Substitutions in a nanobody against the bacterial transcriptional regulator MntR

Target sequence: MKIQKAAEDYLETMLMLKEEKGYIRSIDIAQHLGVTKPSVTYSTKRLRENGYITMDNDGLITLTETGMEIATRIYTRHKVLTDLFTKLGVPADIAREDACKVEHDLSPETFEAICEANKKF

Starting nanobody: EVQLVESGGGVVQPGRSLRLSCAASGFTMGKLMMHWVRQAPGKGLEWIGNILLGDYTEYNPSLKSLVTISRDDSTNTLYLQMNSLRAEDTAIYYCARGFRFPGSGSVTADYFDYWGKGTLVTVSS

The two are predicted to dock like this:
């Protein structure tokens, strides 16, 4: 199943915010992604309609199990790639930034090979 | 219904090893982040580590050399291998589904959406 890159970015950002702050709010998503409030409203509405998130009356976002599965896949890619780049000697901030650039575009086969290579370090 | 059931606890002598199991039902654990957490008597919850897709693991730095987390997708079971057990490792051990609290070995229960009942490990001579 192929999901749009933008939707993956939103779900990953939600997971990162939950890890960092313990909650997920639209304003924090907008700030993290550098997008407008209307863009966040549109994207979260689409994610909710597709069953990837819920939103309570206070605007707090929770990932559904389906949304969590997608977010976990992208988050795993982020962690593995950052870890690999750091082991190769890339400074931590650059490794994380470059992981973000690459994580959505890898085929499953390439990512599996990267995971295996990462275990050998 | 999501259920997590830990097993393998008991009384062990210092210096021994022990493997705990967590059987999951109601979801596919291989698609999600899973954690081990423990609570020593009179203490708060301590995060031990997690496992992500592709068996990528992260550990509490203070425990990293002593523990190994693994998962068997065919049985939907999570494992915690603990080595060189010490009296301070006496605790109730839980498996949990959810997110780790960033930057700390301390966690609260609200970071995890499902918990097991726990299995008691007592390290005593």
């Amino acid at each position: 199943m192929k999901i749009q890159k933008a939707a993956e970015d939103y779900l990953e950002t939600m997971l990162m915010l939950k890890e960092e702050k313990g909650y997920i709010r639209s304003i924090d998503i907008a700030q993290h992604l550098g997008v407008t409030k209307p863009s966040v409203t549109y994207s979260t509405k689409r994610l909710r309609e597709n069953g990837y998130i819920t939103m309570d009356n206070d605007g707090l976002i929770t990932l559904t199990e389906t949304g969590m599965e997608i977010a976990t896949r992208i988050y795993t890619r982020h962690k593995v790639l950052t870890d690999l780049f750091t082991k190769l000697g890339v400074p931590a901030d650059i490794a994380r930034e470059d992981a973000c650039k690459v994580e959505h575009d890898l085929s499953p086969e390439t990512f599996e090979a990267i995971c295996e290579a990462n275990k050998k370090f | 219904e999501v259920q997590l059931v830990e097993s393998g606890g008991g009384v062990v002598q210092p210096g021994r090893s022990l493997r705990l199991s967590c059987a999951a039902s109601g979801f596919t654990m291989g698609k999600l982040m899973m954690h081990w957490v423990r609570q020593a008597p009179g203490k708060g919850l301590e995060w031990i580590g997690n496992i992500l897709l592709g068996d990528y693991t992260e550990y509490n730095p203070s425990l990293k050399s002593l523990v190994t987390i693994s998962r068997d997708d065919s049985t939907n079971t999570l494992y915690l291998q603990m080595n060189s057990l010490r009296a301070e490792d006496t605790a109730i051990y839980y498996c949990a589904r959810g997110f780790r609290f960033p930057g700390s070995g301390s966690v609260t229960a609200d970071y995890f959406d499902y918990w097991g009942k726990g299995t008691l490990v007592t390290v005593s001579s």

All structures here are computed models, and all effects on binding are predicted from them, not measured.

1. Is a variant with L to I at position 32 (CDR1) and R to I at position 97 (CDR3) predicted to be an improvement or a regression over its parent, the starting nanobody? Result: A large regression. In the parent, L32 rests against target M68 and E69, and R97 forms a salt bridge with target E65. Isoleucine cannot keep that bridge, but the variant has no reliably modelled position, and either substitution could contribute.

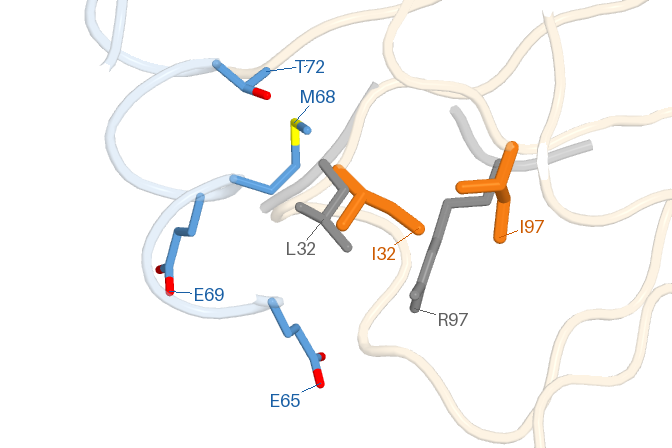
L to I at position 32 and R to I at position 97 beside target E65, M68, E69 and T72, with old side chains gray, new ones orange and target residues blue. These views use one predicted model apiece and draw its polar contacts as dashes; only those that persist from model to model count as bonds in the text.

2. How would Y to D at position 56 (CDR2) and P to E at position 102 (CDR3) change engagement with the target? Result: They greatly weaken predicted engagement. The parent's Y56 lies across target K79, V80 and D83, and its P102 touches target E19. Each new carboxylate would sit near an acidic residue, so repulsion is plausible, though no dependable structure shows it.

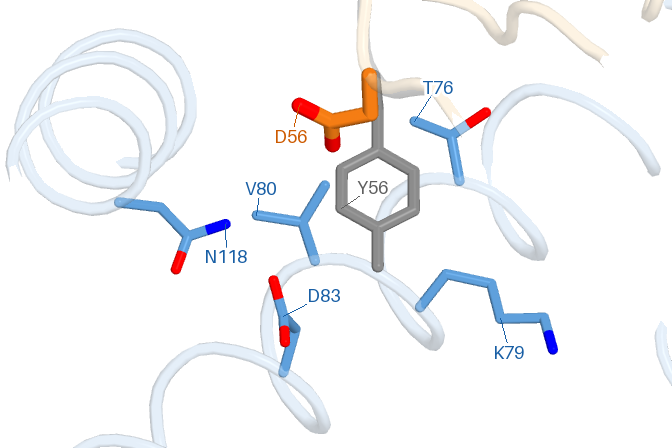
Y to D at position 56, overlaid on the parent's pose, with target T76, K79, V80, D83 and N118.

3. With L to I at position 52 and L to F at position 53, both in CDR2, would the binder lose grip? Result: Yes, its predicted grip loosens sharply. The parent's leucines line a target helix, L52 meeting target Y75, T76 and K79, and L53 meeting target T72, R73 and T76. Altered branching or added bulk may spoil this fit, but the variant cannot be placed with confidence.

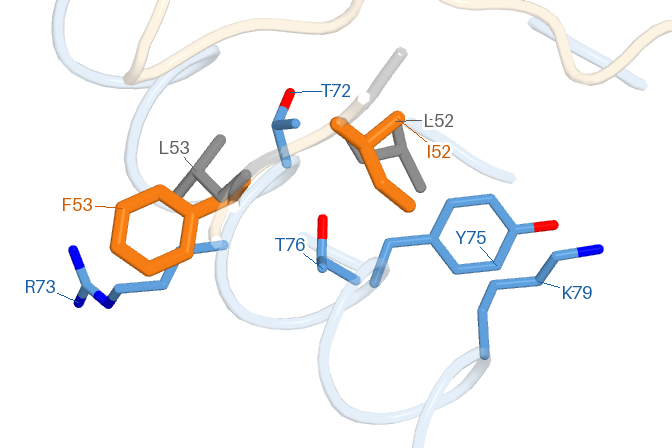
L to I at position 52 and L to F at position 53, with target T72, R73, Y75, T76 and K79.

4. Is binding diminished with F to R at position 27 (CDR1) and Y to V at position 111 (CDR3)? Result: Yes, predicted binding is diminished. Binder F27 only grazes target E65, whereas R27 forms salt bridges with both E65 and E69. However, binder position 111 lets go of target G22, and binder K31 and L32 lose their packing. The new charge pairs apparently do not repay those losses.

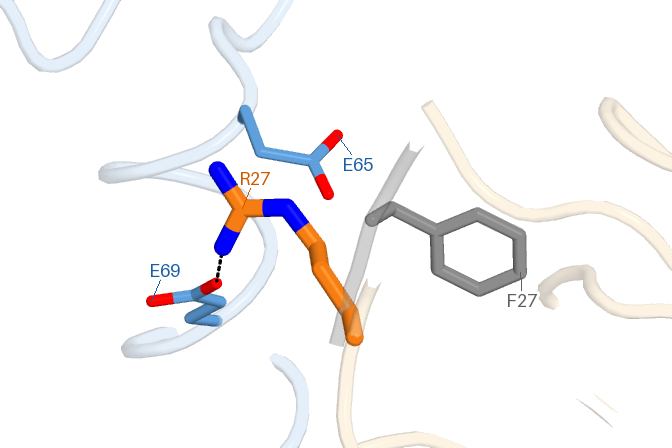
F to R at position 27, with target E65 and E69.

5. How does G to Y at position 54 (CDR2) look for binding? Result: Promising; predicted binding improves. Glycine has no side chain and only brushes target K119. Tyrosine reaches target F111, E112 and C115, probably covering a partly hydrophobic patch that was unused. This variant becomes the parent.

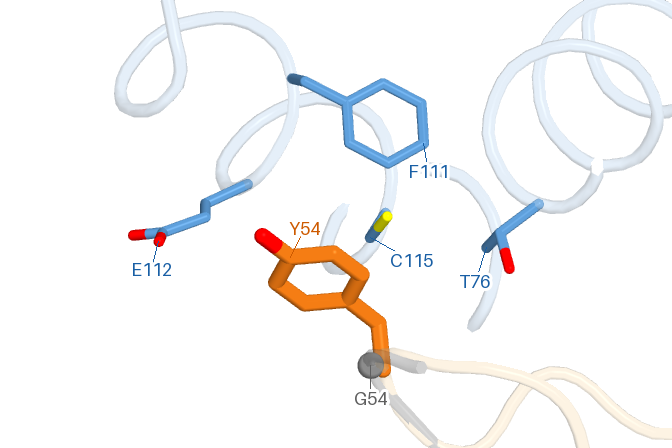
G to Y at position 54, with target T76, F111, E112 and C115.

6. Is R to M at position 100 (CDR3) an improvement or a regression? Result: Neither; it is predicted to perform on par. Binder R100 pairs with target E19 in the starting design but hardly reaches it in this parent, and methionine is similarly marginal. There seems to be little to lose or gain, and R100 stays.

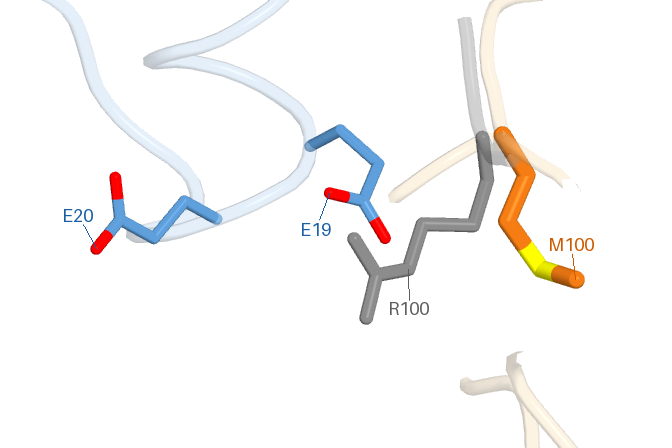
R to M at position 100, with target E19 and E20.

7. How would L to I at position 32 alone change engagement? Result: It weakens predicted engagement. Binder L32 packs against target M68 and E69, while I32 keeps E69 but trades M68 for E65. Branching closer to the backbone probably costs a useful hydrophobic contact with the methionine, even though the two side chains are the same size.

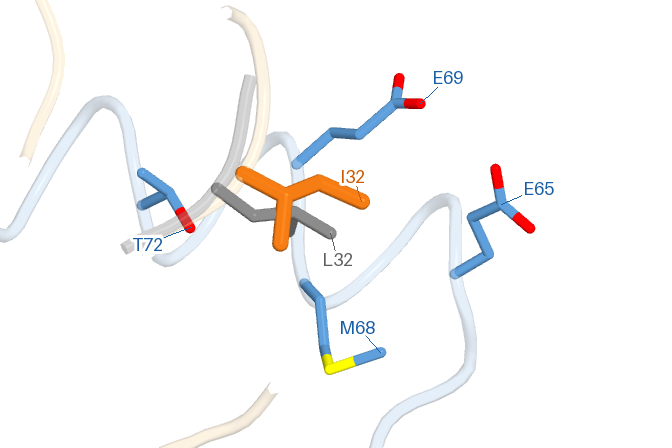
L to I at position 32, with target E65, M68, E69 and T72.

8. With L to P at position 53 and P to K at position 102, would the binder lose grip? Result: No, its predicted grip tightens. Binder P53 still touches target T72 and T76, but gives up R73 and a backbone hydrogen bond to T76. Binder P102 has no lasting contact in this parent, whereas K102 holds target E19 through packing, a salt bridge and a hydrogen bond between backbones. That gain may outweigh the nearby positive charge of target K79, although neither substitution is tested alone. Both are carried forward.

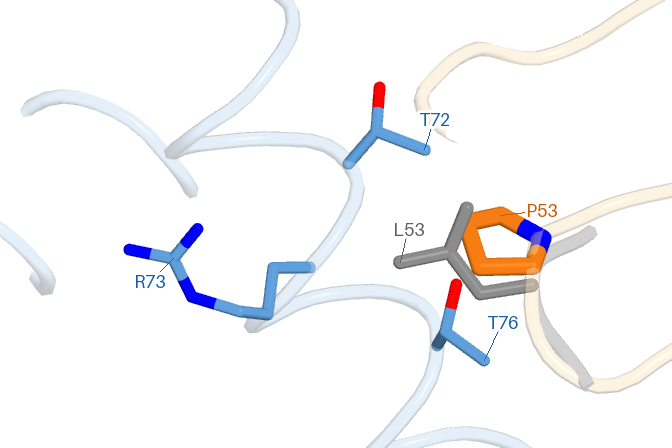
L to P at position 53, with target T72, R73 and T76.

9. Is binding diminished with L to H at position 52 and Y to R at position 56? Result: Yes, greatly, according to the prediction. The parent's L52 covers target Y75 and T76, and its Y56 covers target K79, V80 and D83. More polar replacements may pack poorly, and arginine could repel target K79, but the variant's placement is too uncertain to tell.

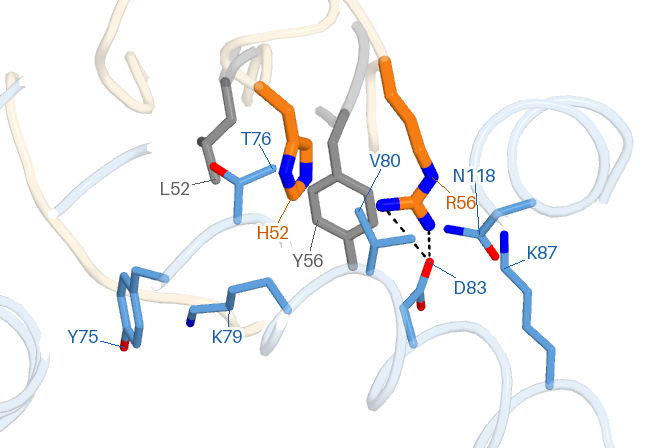
L to H at position 52 and Y to R at position 56, with target Y75, T76, K79, V80 and D83.

10. How do M to Q at position 33 (CDR1) and K to P at position 102 look for binding? Result: Poor; predicted binding deteriorates. Binder M33 nestles against target L15 and Y75, while the polar Q33 only skims target T72 and Y75. Proline also gives up the lysine's hold on target E19, so the two effects cannot be separated here.

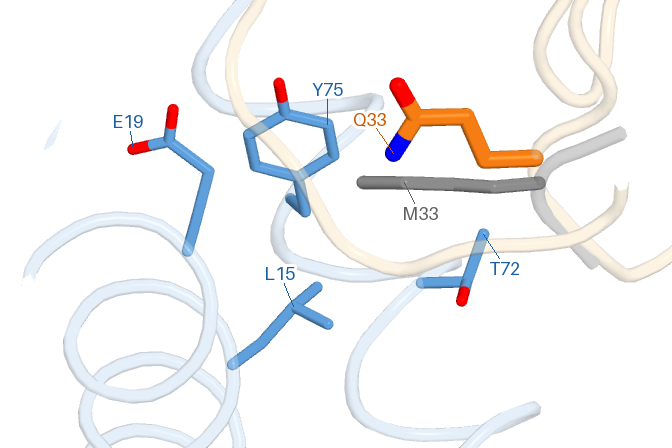
M to Q at position 33, with target L15, E19, T72 and Y75.

11. Is G to H at position 26 (CDR1) with Y to D at position 56 an improvement or a regression? Result: A large predicted regression, with no trustworthy model of the complex. Binder G26 makes no consistent contact, so suspicion falls on replacing the ring that covers target K79, V80 and D83 with a short acid. Variant 2 shares this substitution and outcome, though neither variant isolates it.

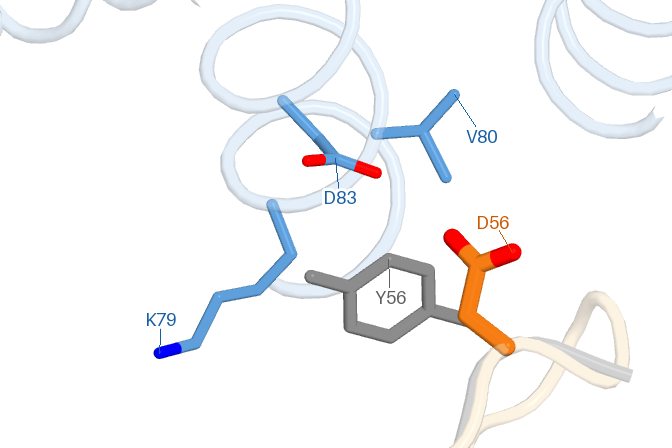
Y to D at position 56, overlaid on the parent's pose, with target K79, V80 and D83.

12. How would M to I at position 33 change engagement? Result: It greatly weakens predicted engagement. Binder I33 keeps target Y75 but meets T72 instead of L15. The binder shifts, its F99 leaving target K18 and L63 and its Y56 leaving target K79. Hydrophobicity alone seems insufficient here; methionine's long, flexible chain is probably what reaches target L15.

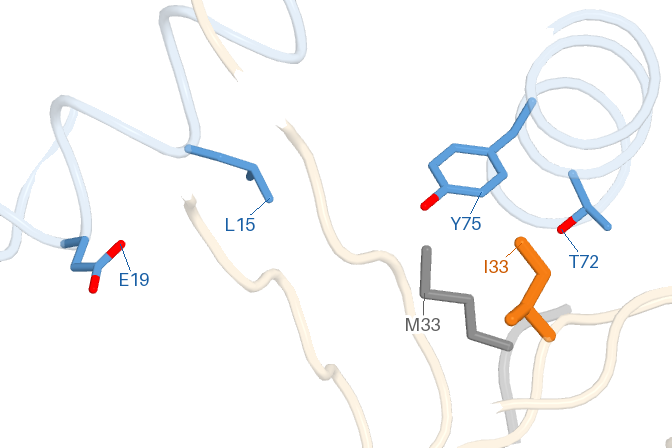
M to I at position 33, with target L15, E19, T72 and Y75.

13. With Y to V at position 54 and F to P at position 101 (CDR3), would the binder lose grip? Result: No, its grip is expected to tighten. Binder V54 keeps only target C115, and P101 gives up the phenylalanine's contacts with target K21 and G22. Meanwhile binder R100 settles against target E19, and binder D110 gains a backbone hydrogen bond to target K18. Proline may favor a better loop shape, but the substituted residues' own contacts do not explain the gain. This variant becomes the parent.

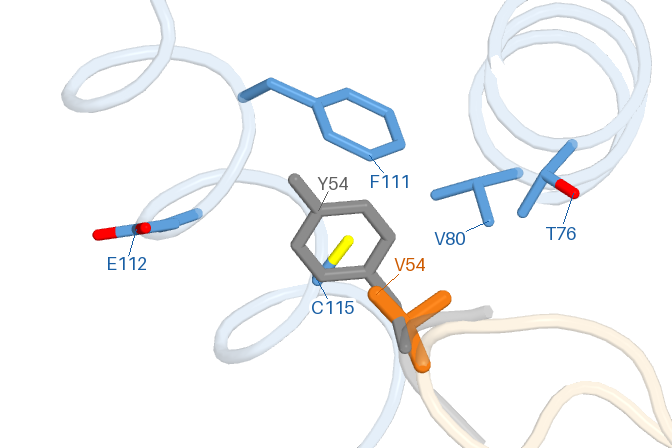
Y to V at position 54, with target T76, V80, F111, E112 and C115.

14. Is binding diminished with L to T at position 32 and G to N at position 103 (CDR3)? Result: Yes, modelled binding is diminished. The shorter T32 of the binder loses target M68 and E69 and only grazes T72. Binder N103 lacks glycine's backbone hydrogen bond with target E19. Either loss could matter.

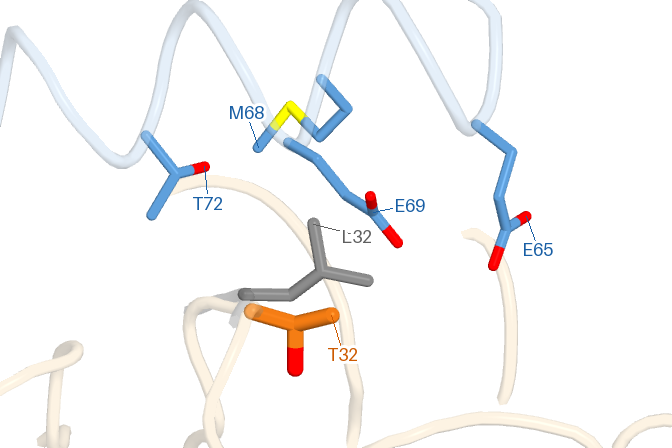
L to T at position 32, with target E65, M68, E69 and T72.

15. How do F to N at position 27 and G to I at position 103 look for binding? Result: Poor; predicted binding deteriorates. Binder position 27 scarcely meets target E65 either way. Binder positions 102 and 103 both lose their backbone hydrogen bonds with target E19. That loss may hurt when nothing replaces it, though a contribution from position 27 cannot be excluded.

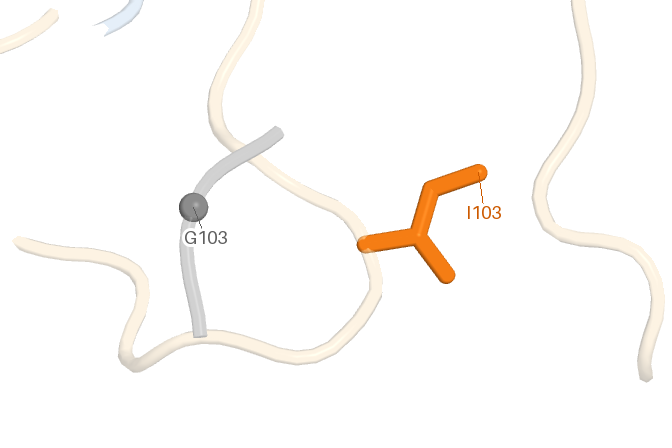
G to I at position 103, with the parent overlaid on the variant's pose and no target residue near enough to draw.

16. Is L to Y at position 32 with Y to W at position 56 an improvement or a regression? Result: A large predicted regression. Binder Y32 retains target M68 and E69 and adds a hydrogen bond to E65. Binder W56 covers target K79, V80 and D83 but lacks the hydrogen bond to D83 that Y56 makes in this parent. Binder K102 loses its backbone bond with target E19, and binder Y111 leaves target G22, suggesting that the larger rings disturb the wider fit.

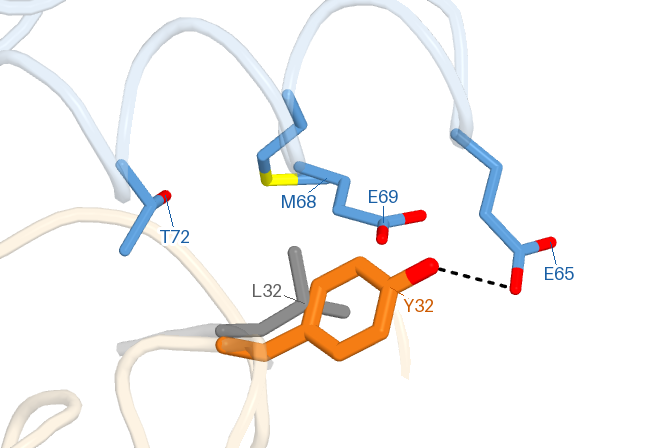
L to Y at position 32, with target E65, M68, E69 and T72.

17. How would K to P at position 102 and G to I at position 103 change engagement? Result: They leave predicted engagement about unchanged. Both backbone hydrogen bonds to target E19 disappear, as do the lysine's salt bridge and its hydrogen bond to target Y75. However, binder R100 now bridges to target E19, binder F99 and Y111 add packing, and the lysine's charge near target K79 is gone. These changes may compensate. The parent is kept.

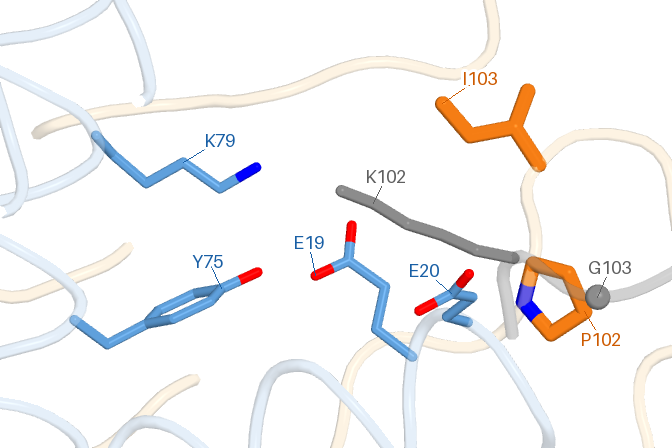
K to P at position 102 and G to I at position 103, with target E19, E20, Y75 and K79.

18. With L to Y at position 32 and L to W at position 52, would the binder lose grip? Result: Yes, its predicted grip loosens greatly. Binder Y32 hydrogen-bonds to target E65 but leaves M68 and E69. Binder W52 adds target K79 to its contacts with Y75 and T76, yet binder M33 loses target L15 and binder D110 loses its bond to target K18. Extra bulk again appears to displace more valuable contacts.

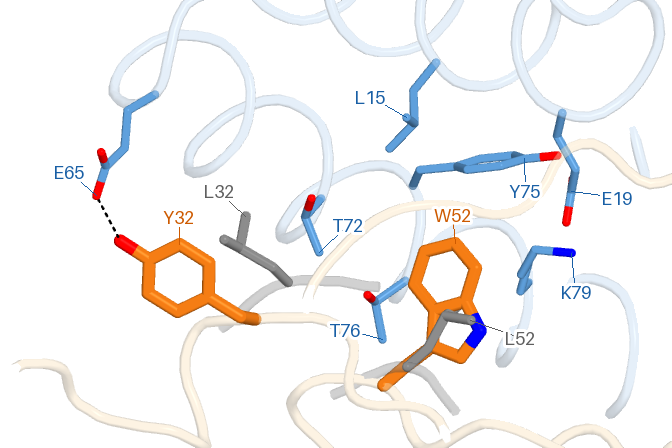
L to Y at position 32 and L to W at position 52, with target L15, E19, E65, T72, Y75, T76 and K79.

The best design overall is variant 13, predicted to bind far better than the starting nanobody. It carries L to P at position 53, G to V at position 54, F to P at position 101 and P to K at position 102.

Final sequence: EVQLVESGGGVVQPGRSLRLSCAASGFTMGKLMMHWVRQAPGKGLEWIGNILPVDYTEYNPSLKSLVTISRDDSTNTLYLQMNSLRAEDTAIYYCARGFRPKGSGSVTADYFDYWGKGTLVTVSS

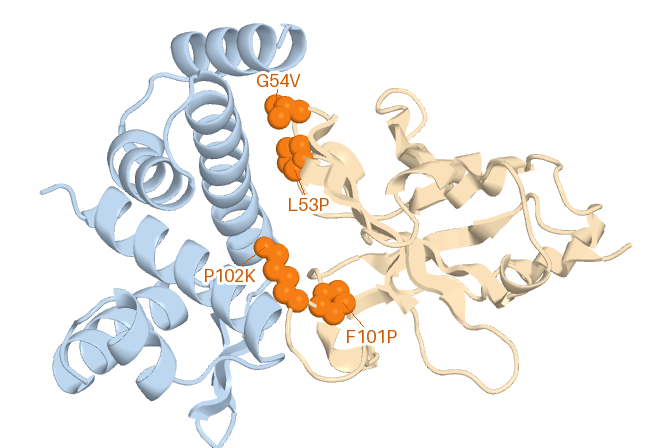
The whole final complex, with the target pale blue, the binder pale orange and side chains that differ from the start as orange spheres.

The predictions favor a binder whose side chains closely fit MntR's helices. In CDR1, that means leucine at position 32 against target M68 and E69, and methionine at 33 against target L15 and Y75; single substitutions support both. In CDR2, they favor a side chain at 54, such as valine or tyrosine, that reaches target C115. Paired substitutions also point to leucine at 52 on target Y75 and T76, and tyrosine at 56 on target K79 and D83.

In CDR3, the favored design keeps R97 paired with target E65 and F99 against target L15, K18, L63 and M68. Its K102 and G103 hold target E19, although a salt bridge from binder R100 may serve instead. Prolines at binder positions 53 and 101 are accommodated, each alongside another change. The predictions disfavor isoleucine at 32 or 33, as well as variants with large rings at 32 or 52 or a charge at 56. New contacts tend not to help when they come at the cost of CDR1's packing.